# Reading a helical epitope, one replacement at a time

What is an antibody offered here? A tryptophan lies exposed on a helix, flanked by lysine and tyrosine, with acidic residues on a neighbouring helix: grease, ring faces and both charges in one small patch. The target is an orphan protein from Gammaproteobacteria, and the binder is an antibody Fv with a heavy and a light chain. The structures and the binding effects alike are computed, not measured, and may be mistaken.

Target sequence: MNNIELSESGNKLAEEIDRLACDYHIKSDQHEILKWEASILWAKSKDLIEDCGLLETLKDSTLLSKWGSYLVKEIPEVAIKVEEFHQHYNRIKSR

Starting binder: VH: QVQLQESGPGLVKPSETLSLTCTVSGGSISSYYWTWIRQPPGKGLEWIGYIYSGEDTSYNPSLKSRVTISVDTSKSQFSLKLSSVTAADTAVYYCATSLGGHPSSRHALGVWGHGTTVTVSS VL: DIQMTQSPSSVSASVGDRVTITCRASQGFWFKLAWYQQKPGKAPKLLIYAADILQSGVPSRFSGSGSGTDFTLTISSLQPEDFATYYCQQSSNGIYTFGQGTKVEIK

Modelled complex:
Amino acid sequence: MNNIELSESGNKLAEEIDRLACDYHIKSDQHEILKWEASILWAKSKDLIEDCGLLETLKDSTLLSKWGSYLVKEIPEVAIKVEEFHQHYNRIKSR
Amino acid sequence: QVQLQESGPGLVKPSETLSLTCTVSGGSISSYYWTWIRQPPGKGLEWIGYIYSGEDTSYNPSLKSRVTISVDTSKSQFSLKLSSVTAADTAVYYCATSLGGHPSSRHALGVWGHGTTVTVSS
Amino acid sequence: DIQMTQSPSSVSASVGDRVTITCRASQGFWFKLAWYQQKPGKAPKLLIYAADILQSGVPSRFSGSGSGTDFTLTISSLQPEDFATYYCQQSSNGIYTFGQGTKVEIK
């Protein structure tokens, strides 16, 4: 998968997650984490094409094992796709 | 090096509006949650509310009918107005914000002002 | 509203003691719990966030643990500068709530 294909998949995943966030109350923890994940996916998808880097406010992307476990438990299909995208992104940026 | 400093009158008459300003200085700000907290003499901390992204507010349900928090970006300030004050509103008022941007850290208050004492008295 | 109840209200301890403070939430979902230290006349200082992550610059004798509704702050070997009041804070679902505080005093 090249940068363009990965960027397109990231944008589609971000749109799916952003829509899913609307199923939760705007002040809920679920809405908050889903909006965060969508923002990161959009930023990384843009970076794959433009090589523009990530905003400083988005670089706090430490995935605590405890928080990752909650996302998997609450929304497992989304959590898997998000993890796969980030692994691909990291492989590309480390080269 | 973000620093916060509260300012405003230290004495407010009952039934009037308490108005405080928090001035933000120092480098880049990594948070969006501009928060007010108070502490009555000899008592614990009470959250008043926050403002996020200039418009998105959340207030303590017990205070929300009397509270307005707002931001003035051009002055690097955010403000608290608490209407219809009584002696029960006498407290040290703090402004605070987080150090992180992730949902797990953005609500933890890592930067605090020094506090300003407000006394409500005739 | 999630109510936070700290226990004990106060603890008398000596330098070197292990001190444990608990917070119990009336309900909880995420690990959005912070611990603060406050000395008289000073603003609170953040010690721990996300239940168990130590804030930068905080001594390693402080640790946090817990999940769901039960959370604990531990000071493994109390030092003279640790005599203070400690607060927990939850921040789930856009509402912040502080516990009522625990005063740690010299025995």

Residues are counted sequentially along each chain shown. The tryptophan is W67, beside K66 and near Y70 and K73; the acids are D29 and E32, with K27 and S28 in a loop just before them. In the starting model, heavy R106 and light K32 form salt bridges with E32, light K32 also with D29, and light D52 with K66. Light S92 and N93 hydrogen-bond to D29. Each trial changes the incumbent, the best design so far.

## 1. Light K32H/N93Q

What if light K32 in CDR-L1 becomes histidine while N93 in CDR-L3 becomes glutamine? K32 packs on target D29 and W67 and forms salt bridges with D29 and E32. N93 packs on S28 and hydrogen-bonds to D29 through both backbone and side chain.

Prediction: the pair is predicted to be strongly harmful, and the incumbent stays. The model does not settle where either new side chain sits. Histidine is a less dependable positive charge than lysine, which may matter beside two acids, but the two replacements cannot be separated.

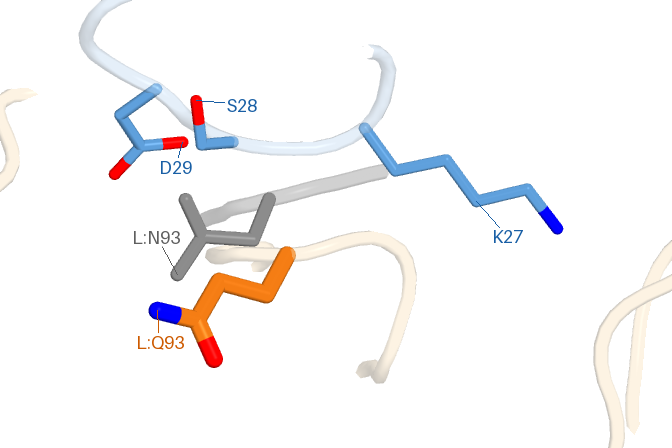
Light N93Q near target K27, S28 and D29, with the old side chain gray, the new one orange and the target's residues blue. Only one of the repeated predictions is pictured each time, with dashes for its possible hydrogen bonds; the description keeps to bonds found in a majority of the models.

## 2. Light F31Y

Does a hydroxyl matter on light F31? This CDR-L1 ring packs on target K66, and tyrosine keeps the ring.

Prediction: the replacement is predicted to be harmless, with no real gain or loss, so the incumbent stays. Y31 is modelled against W67 instead of K66. Both residues are aromatic, which probably explains why so little changes.

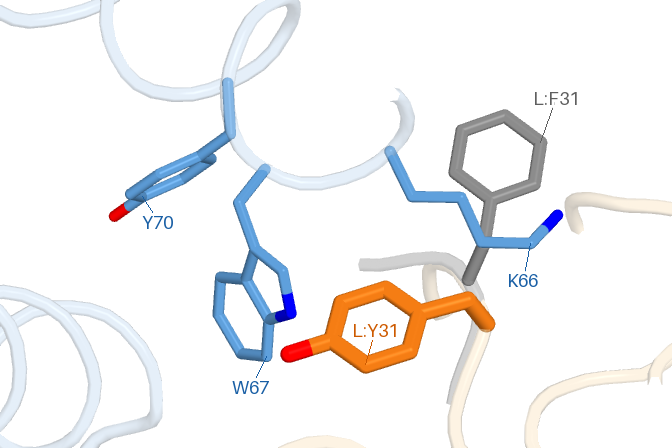
Light F31Y near target K66, W67 and Y70.

## 3. Light S92Y

Can light S92 in CDR-L3 be swapped for a much larger residue that also carries a hydroxyl? The serine hydrogen-bonds to target D29.

Prediction: tyrosine here is predicted to be strongly harmful, and the incumbent stays. Y92 has only marginal contact with D29 and the hydrogen bond is gone, although light I53 now packs on T62. The likely problem is size, since tyrosine too has a hydroxyl.

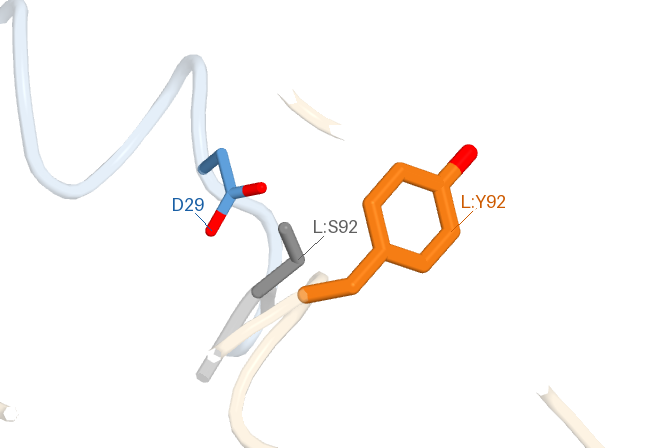
Light S92Y near target D29.

## 4. Heavy S30D

What does a negative charge do at heavy S30? This CDR-H1 residue has no steady contact with the target.

Prediction: the replacement is predicted to be harmless, about level with the incumbent, which stays. D30 finds no steady contact either, so the new charge probably has nothing close enough to act on.

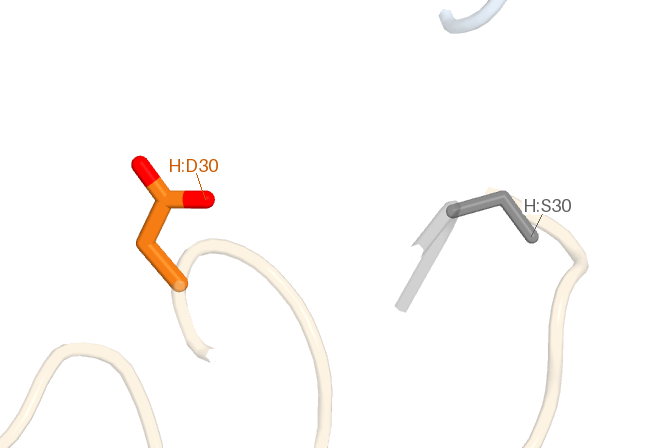
Heavy S30D, with the old binder laid onto the new pose and no target residue close enough to be drawn.

## 5. Heavy P103H/light A50I

How does the interface respond when heavy P103 becomes histidine and light A50 becomes isoleucine? P103, in CDR-H3, packs on target E32 and W36. A50, in CDR-L2, only grazes K66.

Prediction: the pair is predicted to be harmful, and the incumbent stays. I50 gains packing on L63 and K66, but the binder shifts, H103 moves to target T57, and heavy H102, S104 and R106 lose their contacts with W36, W67 and E32. Losing the R106 salt bridge is a plausible cost; which replacement causes the shift is unknown.

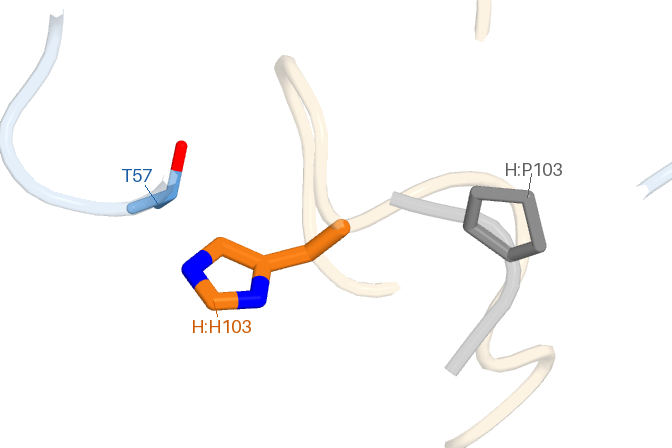
Heavy P103H near target T57, with the old binder laid onto the new pose.

## 6. Heavy G101E/light W30E

What if two glutamates arrive together, at heavy G101 and light W30? G101, in CDR-H3, lightly touches target W36 and T57. W30, in CDR-L1, packs on I33, W67 and Y70.

Prediction: the pair is predicted to be helpful, and it becomes the incumbent. Heavy E101 packs on W36, while light E30 packs on Y70 and forms a salt bridge with K73. That pairing of opposite charges may repay the lost tryptophan packing, though neither replacement can claim the gain alone.

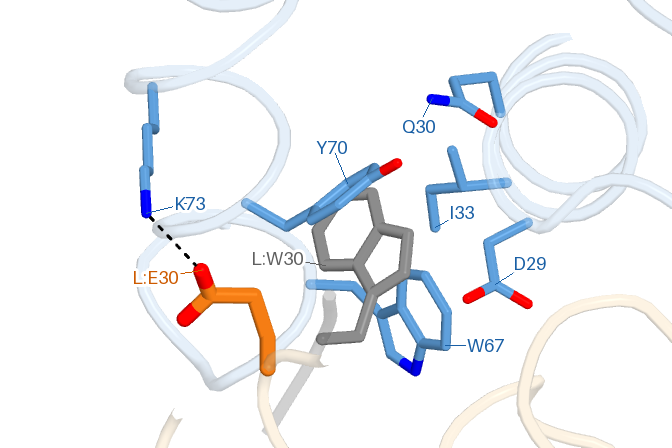
Light W30E near target D29, Q30, I33, W67, Y70 and K73.

## 7. Light F31S/D52S

Can two light-chain residues both shrink to serine? In the new incumbent, F31 in CDR-L1 packs on target K66, W67 and Y70, and D52 in CDR-L2 forms a salt bridge with K66.

Prediction: the pair is predicted to be strongly harmful, and the incumbent stays. S31 only skims K66, S52 has no steady contact, and light E30 loses both its packing on Y70 and its salt bridge with K73. Light F29 does gain packing on Y70. An aromatic surface and a negative charge disappear together, so their costs cannot be divided.

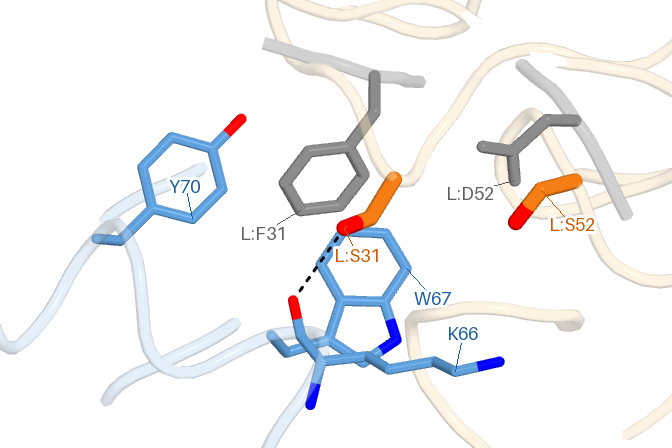
Light F31S and D52S near target K66, W67 and Y70.

## 8. Heavy Y33N/light K32I

What if heavy Y33 becomes asparagine and light K32 becomes isoleucine? Y33, in CDR-H1, makes slight contact with target E32. K32 packs on D29 and forms salt bridges with D29 and E32.

Prediction: the pair is predicted to be strongly harmful, and the incumbent stays. Neither new residue holds a steady contact. Isoleucine cannot offer a charge to the two acids, a likely contributor, though Y33N may add to the loss.

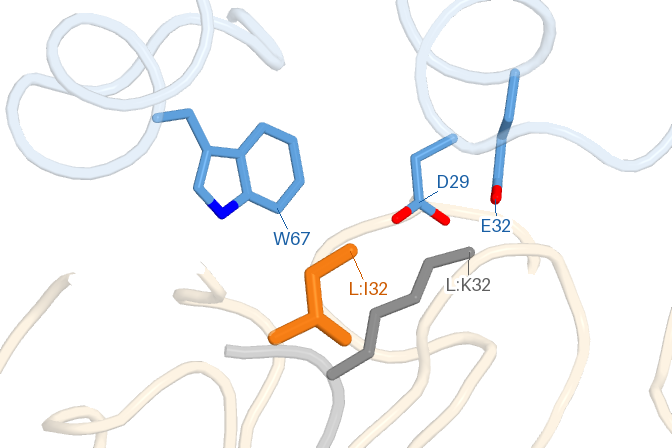
Light K32I near target D29, E32 and W67.

## 9. Light A50W/N93E

Does a large ring at light A50, joined by an acid at light N93, suit the site? A50 packs on target K66. N93 packs on S28 and hydrogen-bonds to D29 through backbone and side chain.

Prediction: the pair is predicted to be harmful, and the incumbent stays. W50 reaches both K66 and W67, but light F31 gives up its packing on W67 and Y70. E93 keeps the contacts of N93, yet places a negative charge close to D29; that repulsion is one possible cause.

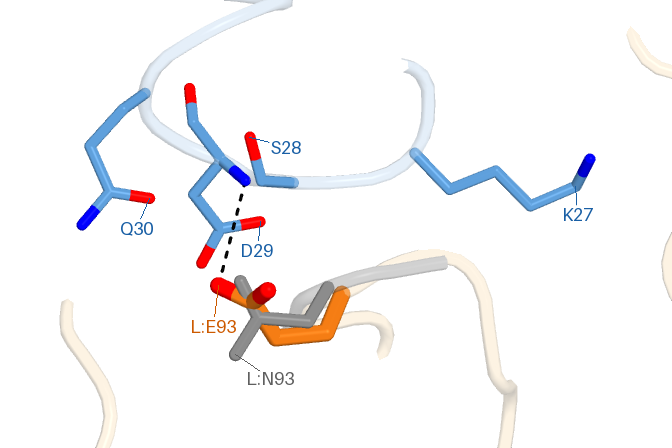
Light N93E near target K27, S28, D29 and Q30.

## 10. Heavy D56A/light F31R

What if heavy D56 loses its charge and light F31 gains one? D56, in CDR-H2, forms a salt bridge with target K27. F31 packs on K66, W67 and Y70.

Prediction: the pair is predicted to be strongly harmful, and the incumbent stays. Neither new side chain has a reliable modelled position. Arginine would bring positive charge towards K66, while alanine cannot pair with K27; either could contribute.

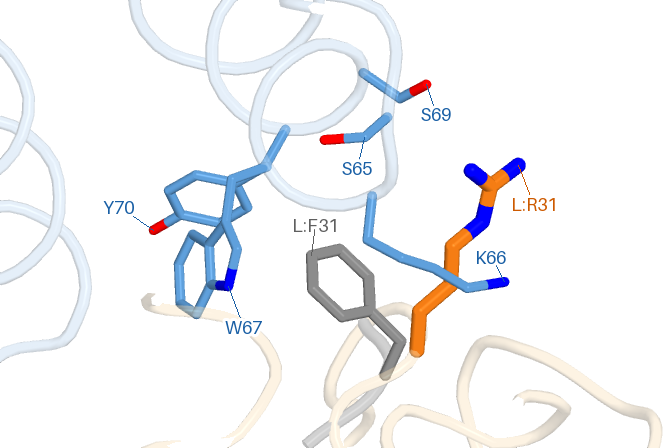
Light F31R near target S65, K66, W67, S69 and Y70, with the variant laid onto the earlier design's pose.

## 11. Light E30V/S92Y

Can light E30 give up its charge for valine while S92 becomes tyrosine? E30 packs on target Y70 and forms a salt bridge with K73; S92 hydrogen-bonds to D29.

Prediction: the pair is predicted to be strongly harmful, and the incumbent stays. V30 has no steady contact, and Y92 touches D29 only lightly. S92Y alone has the same predicted effect on the starting design, so it may account for much of this, leaving the cost of E30V unclear.

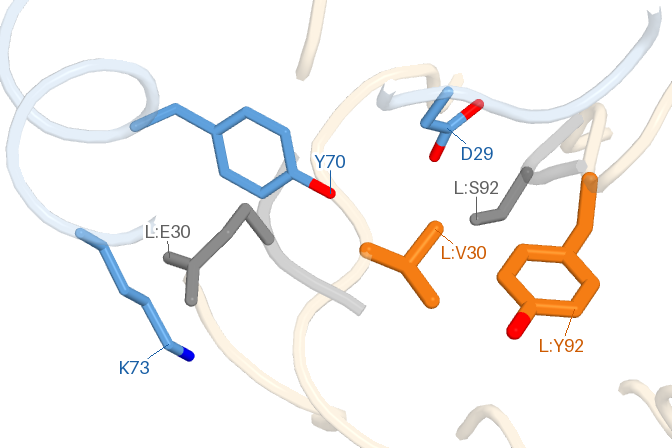
Light E30V and S92Y near target D29, Y70 and K73.

## 12. Heavy G110A/light S92P

What about proline at light S92, together with alanine at heavy G110? S92 hydrogen-bonds to target D29. G110, in CDR-H3, has no steady contact.

Prediction: the pair is predicted to be harmful, and the incumbent stays. A110 remains out of contact and P92 merely brushes D29. Light F29 and F31 gain packing, while E30 loses its packing on Y70. Proline has no hydroxyl to replace the serine's hydrogen bond, a likely cost, though G110A is not excluded.

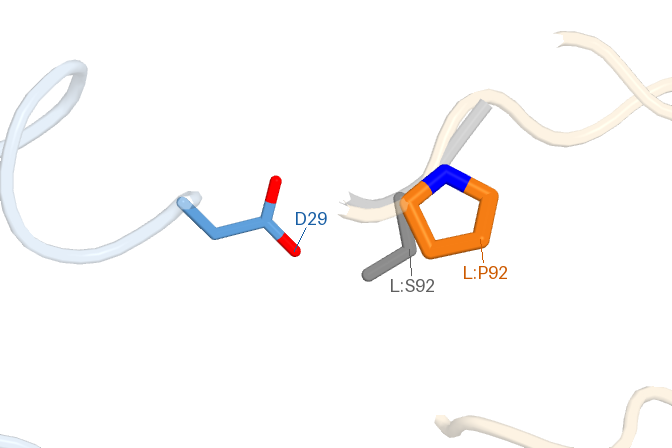
Light S92P near target D29.

## 13. Heavy S104F

What if heavy S104 becomes a large aromatic residue? This CDR-H3 serine has only faint contact with target W67.

Prediction: the replacement is predicted to be helpful, and it becomes the incumbent. F104 packs on L63, K66, W67 and Y70, and light E30 gains packing on K73, although light F31 leaves W67. Phenylalanine probably gains by covering greasy and aromatic surface that serine is too small to reach.

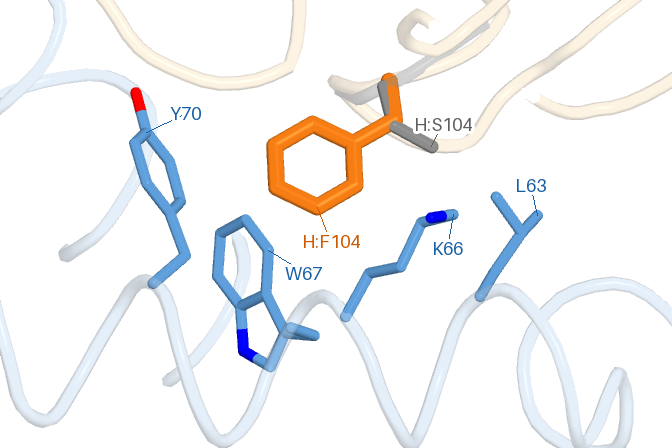
Heavy S104F near target L63, K66, W67 and Y70.

## 14. Heavy R106G

What does heavy R106 contribute? In CDR-H3, it forms a salt bridge with target E32; glycine removes the side chain.

Prediction: the replacement is predicted to be strongly harmful, and the incumbent stays. G106 has no steady contact, and light E30 also loses its packing on K73. The missing positive charge opposite E32 is the likeliest reason.

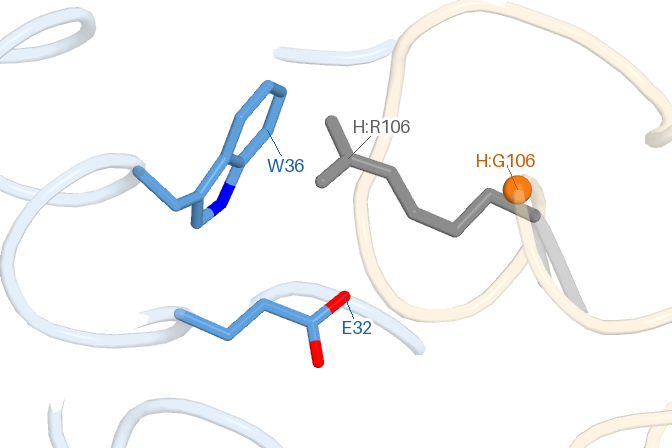
Heavy R106G near target E32 and W36.

## 15. Light F31Y/Y49W

What if light F31 becomes tyrosine again, now alongside tryptophan at Y49? F31 packs on target K66 and Y70. Y49, a framework residue, has no steady contact.

Prediction: the pair is predicted to be helpful, and it becomes the incumbent. Y31 keeps the packing on K66 and Y70, while W49 packs on L63, a contact heavy F104 gives up. The larger ring at 49 may supply the gain, as F31Y alone is neutral in the starting design, but Y49W is never tried alone.

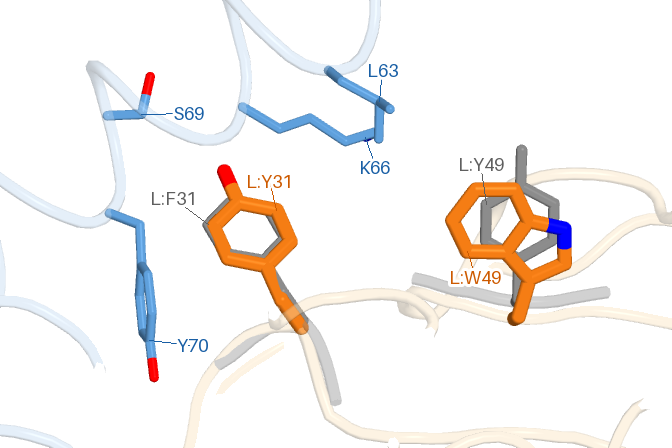
Light F31Y and Y49W near target L63, K66, S69 and Y70.

## 16. Light Y31L/K32R

Can light Y31 lose its ring if K32 keeps its charge as arginine? Y31 packs on target K66 and Y70; K32 forms salt bridges with D29 and E32.

Prediction: the pair is predicted to be harmful, and the incumbent stays. L31 still packs on K66 and Y70. R32 keeps the salt bridge with D29 and adds a hydrogen bond to Y70, but loses the one with E32. That lost charge pairing may matter, as may the lost ring.

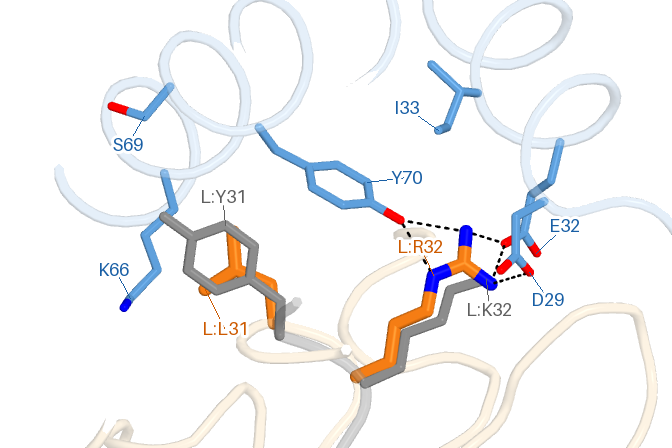
Light K32R and Y31L near target D29, E32, I33, K66, S69 and Y70.

## 17. Heavy F104Y/light E30P

How do tyrosine at heavy F104 and proline at light E30 fare together? F104 packs on target K66, W67 and Y70. E30 packs on Y70 and K73 and forms a salt bridge with K73.

Prediction: the pair is predicted to be strongly harmful, and the incumbent stays. Y104 packs on L63, K66 and W67, P30 turns to D29, and light Y31 loses its packing on Y70. Proline cannot replace the charge opposite K73, but this pair alone does not show which replacement costs more.

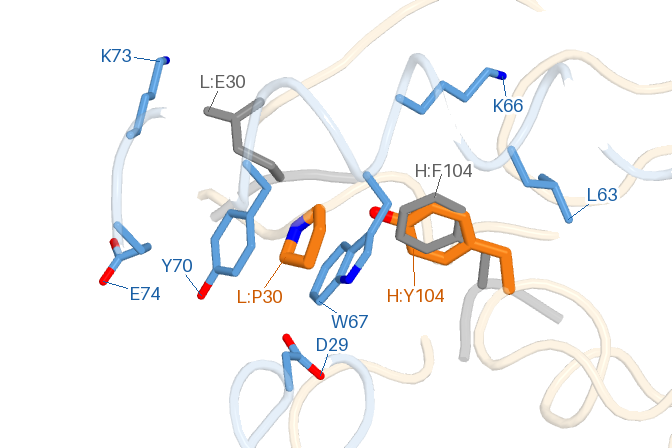
Heavy F104Y and light E30P near target D29, L63, K66, W67, Y70, K73 and E74.

## 18. Heavy F104Y

And with light E30 left in place, what does tyrosine do at heavy F104? The phenylalanine packs on target K66, W67 and Y70.

Prediction: the replacement is predicted to be strongly harmful by itself, and the incumbent stays. Y104 retains all three packing contacts and adds a hydrogen bond to the backbone of K66, while light E30 loses its packing on K73. These contacts do not explain so large a drop.

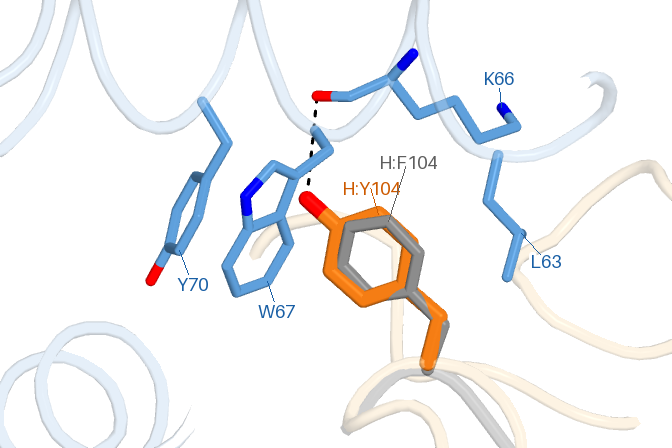
Heavy F104Y near target L63, K66, W67 and Y70.

## The design that remains

Which design stands at the end? It is the one from trial 15, carrying heavy G101E/S104F and light W30E/F31Y/Y49W. Together these are predicted to be strongly helpful relative to the start.

Final binder: VH: QVQLQESGPGLVKPSETLSLTCTVSGGSISSYYWTWIRQPPGKGLEWIGYIYSGEDTSYNPSLKSRVTISVDTSKSQFSLKLSSVTAADTAVYYCATSLGEHPFSRHALGVWGHGTTVTVSS VL: DIQMTQSPSSVSASVGDRVTITCRASQGFEYKLAWYQQKPGKAPKLLIWAADILQSGVPSRFSGSGSGTDFTLTISSLQPEDFATYYCQQSSNGIYTFGQGTKVEIK

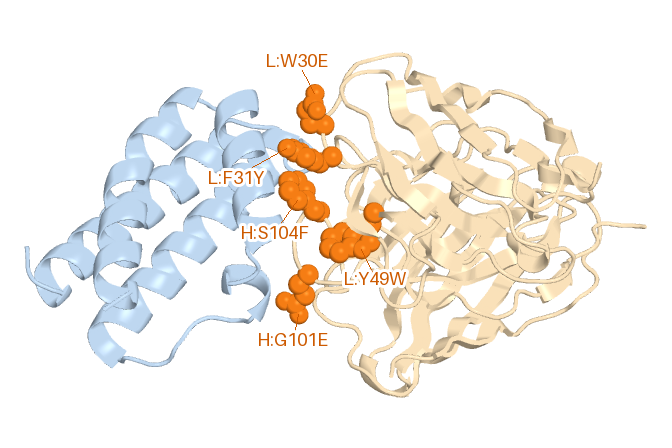
The whole final complex, target pale blue and binder pale orange, with the side chains that differ from the start as orange spheres.

## What does this target want from a binder?

The predictions favor positive charge facing the acids. Heavy R106 opposite E32 has the clearest support, because its removal is tested alone. Light K32 serves D29 and E32; every replacement there fares worse, but always with a partner.

They favor negative charge facing the lysines: light D52 near K66 and light E30 near K73. This support is weaker, since each is tested only in combination.

Around K66, W67 and Y70, they favor aromatic surface. Heavy 104 gains from phenylalanine over serine, yet tyrosine is sharply worse for reasons the contacts leave open. Light 31 accepts phenylalanine or tyrosine; serine, arginine and leucine all appear in losing pairs. Tryptophan at light 49 is promising, though unproven alone.

Beside D29, they favor a small hydroxyl residue at light 92, where tyrosine fails alone and proline fails in a pair. Asparagine at light 93 is the safer choice, and an added acid there is best avoided.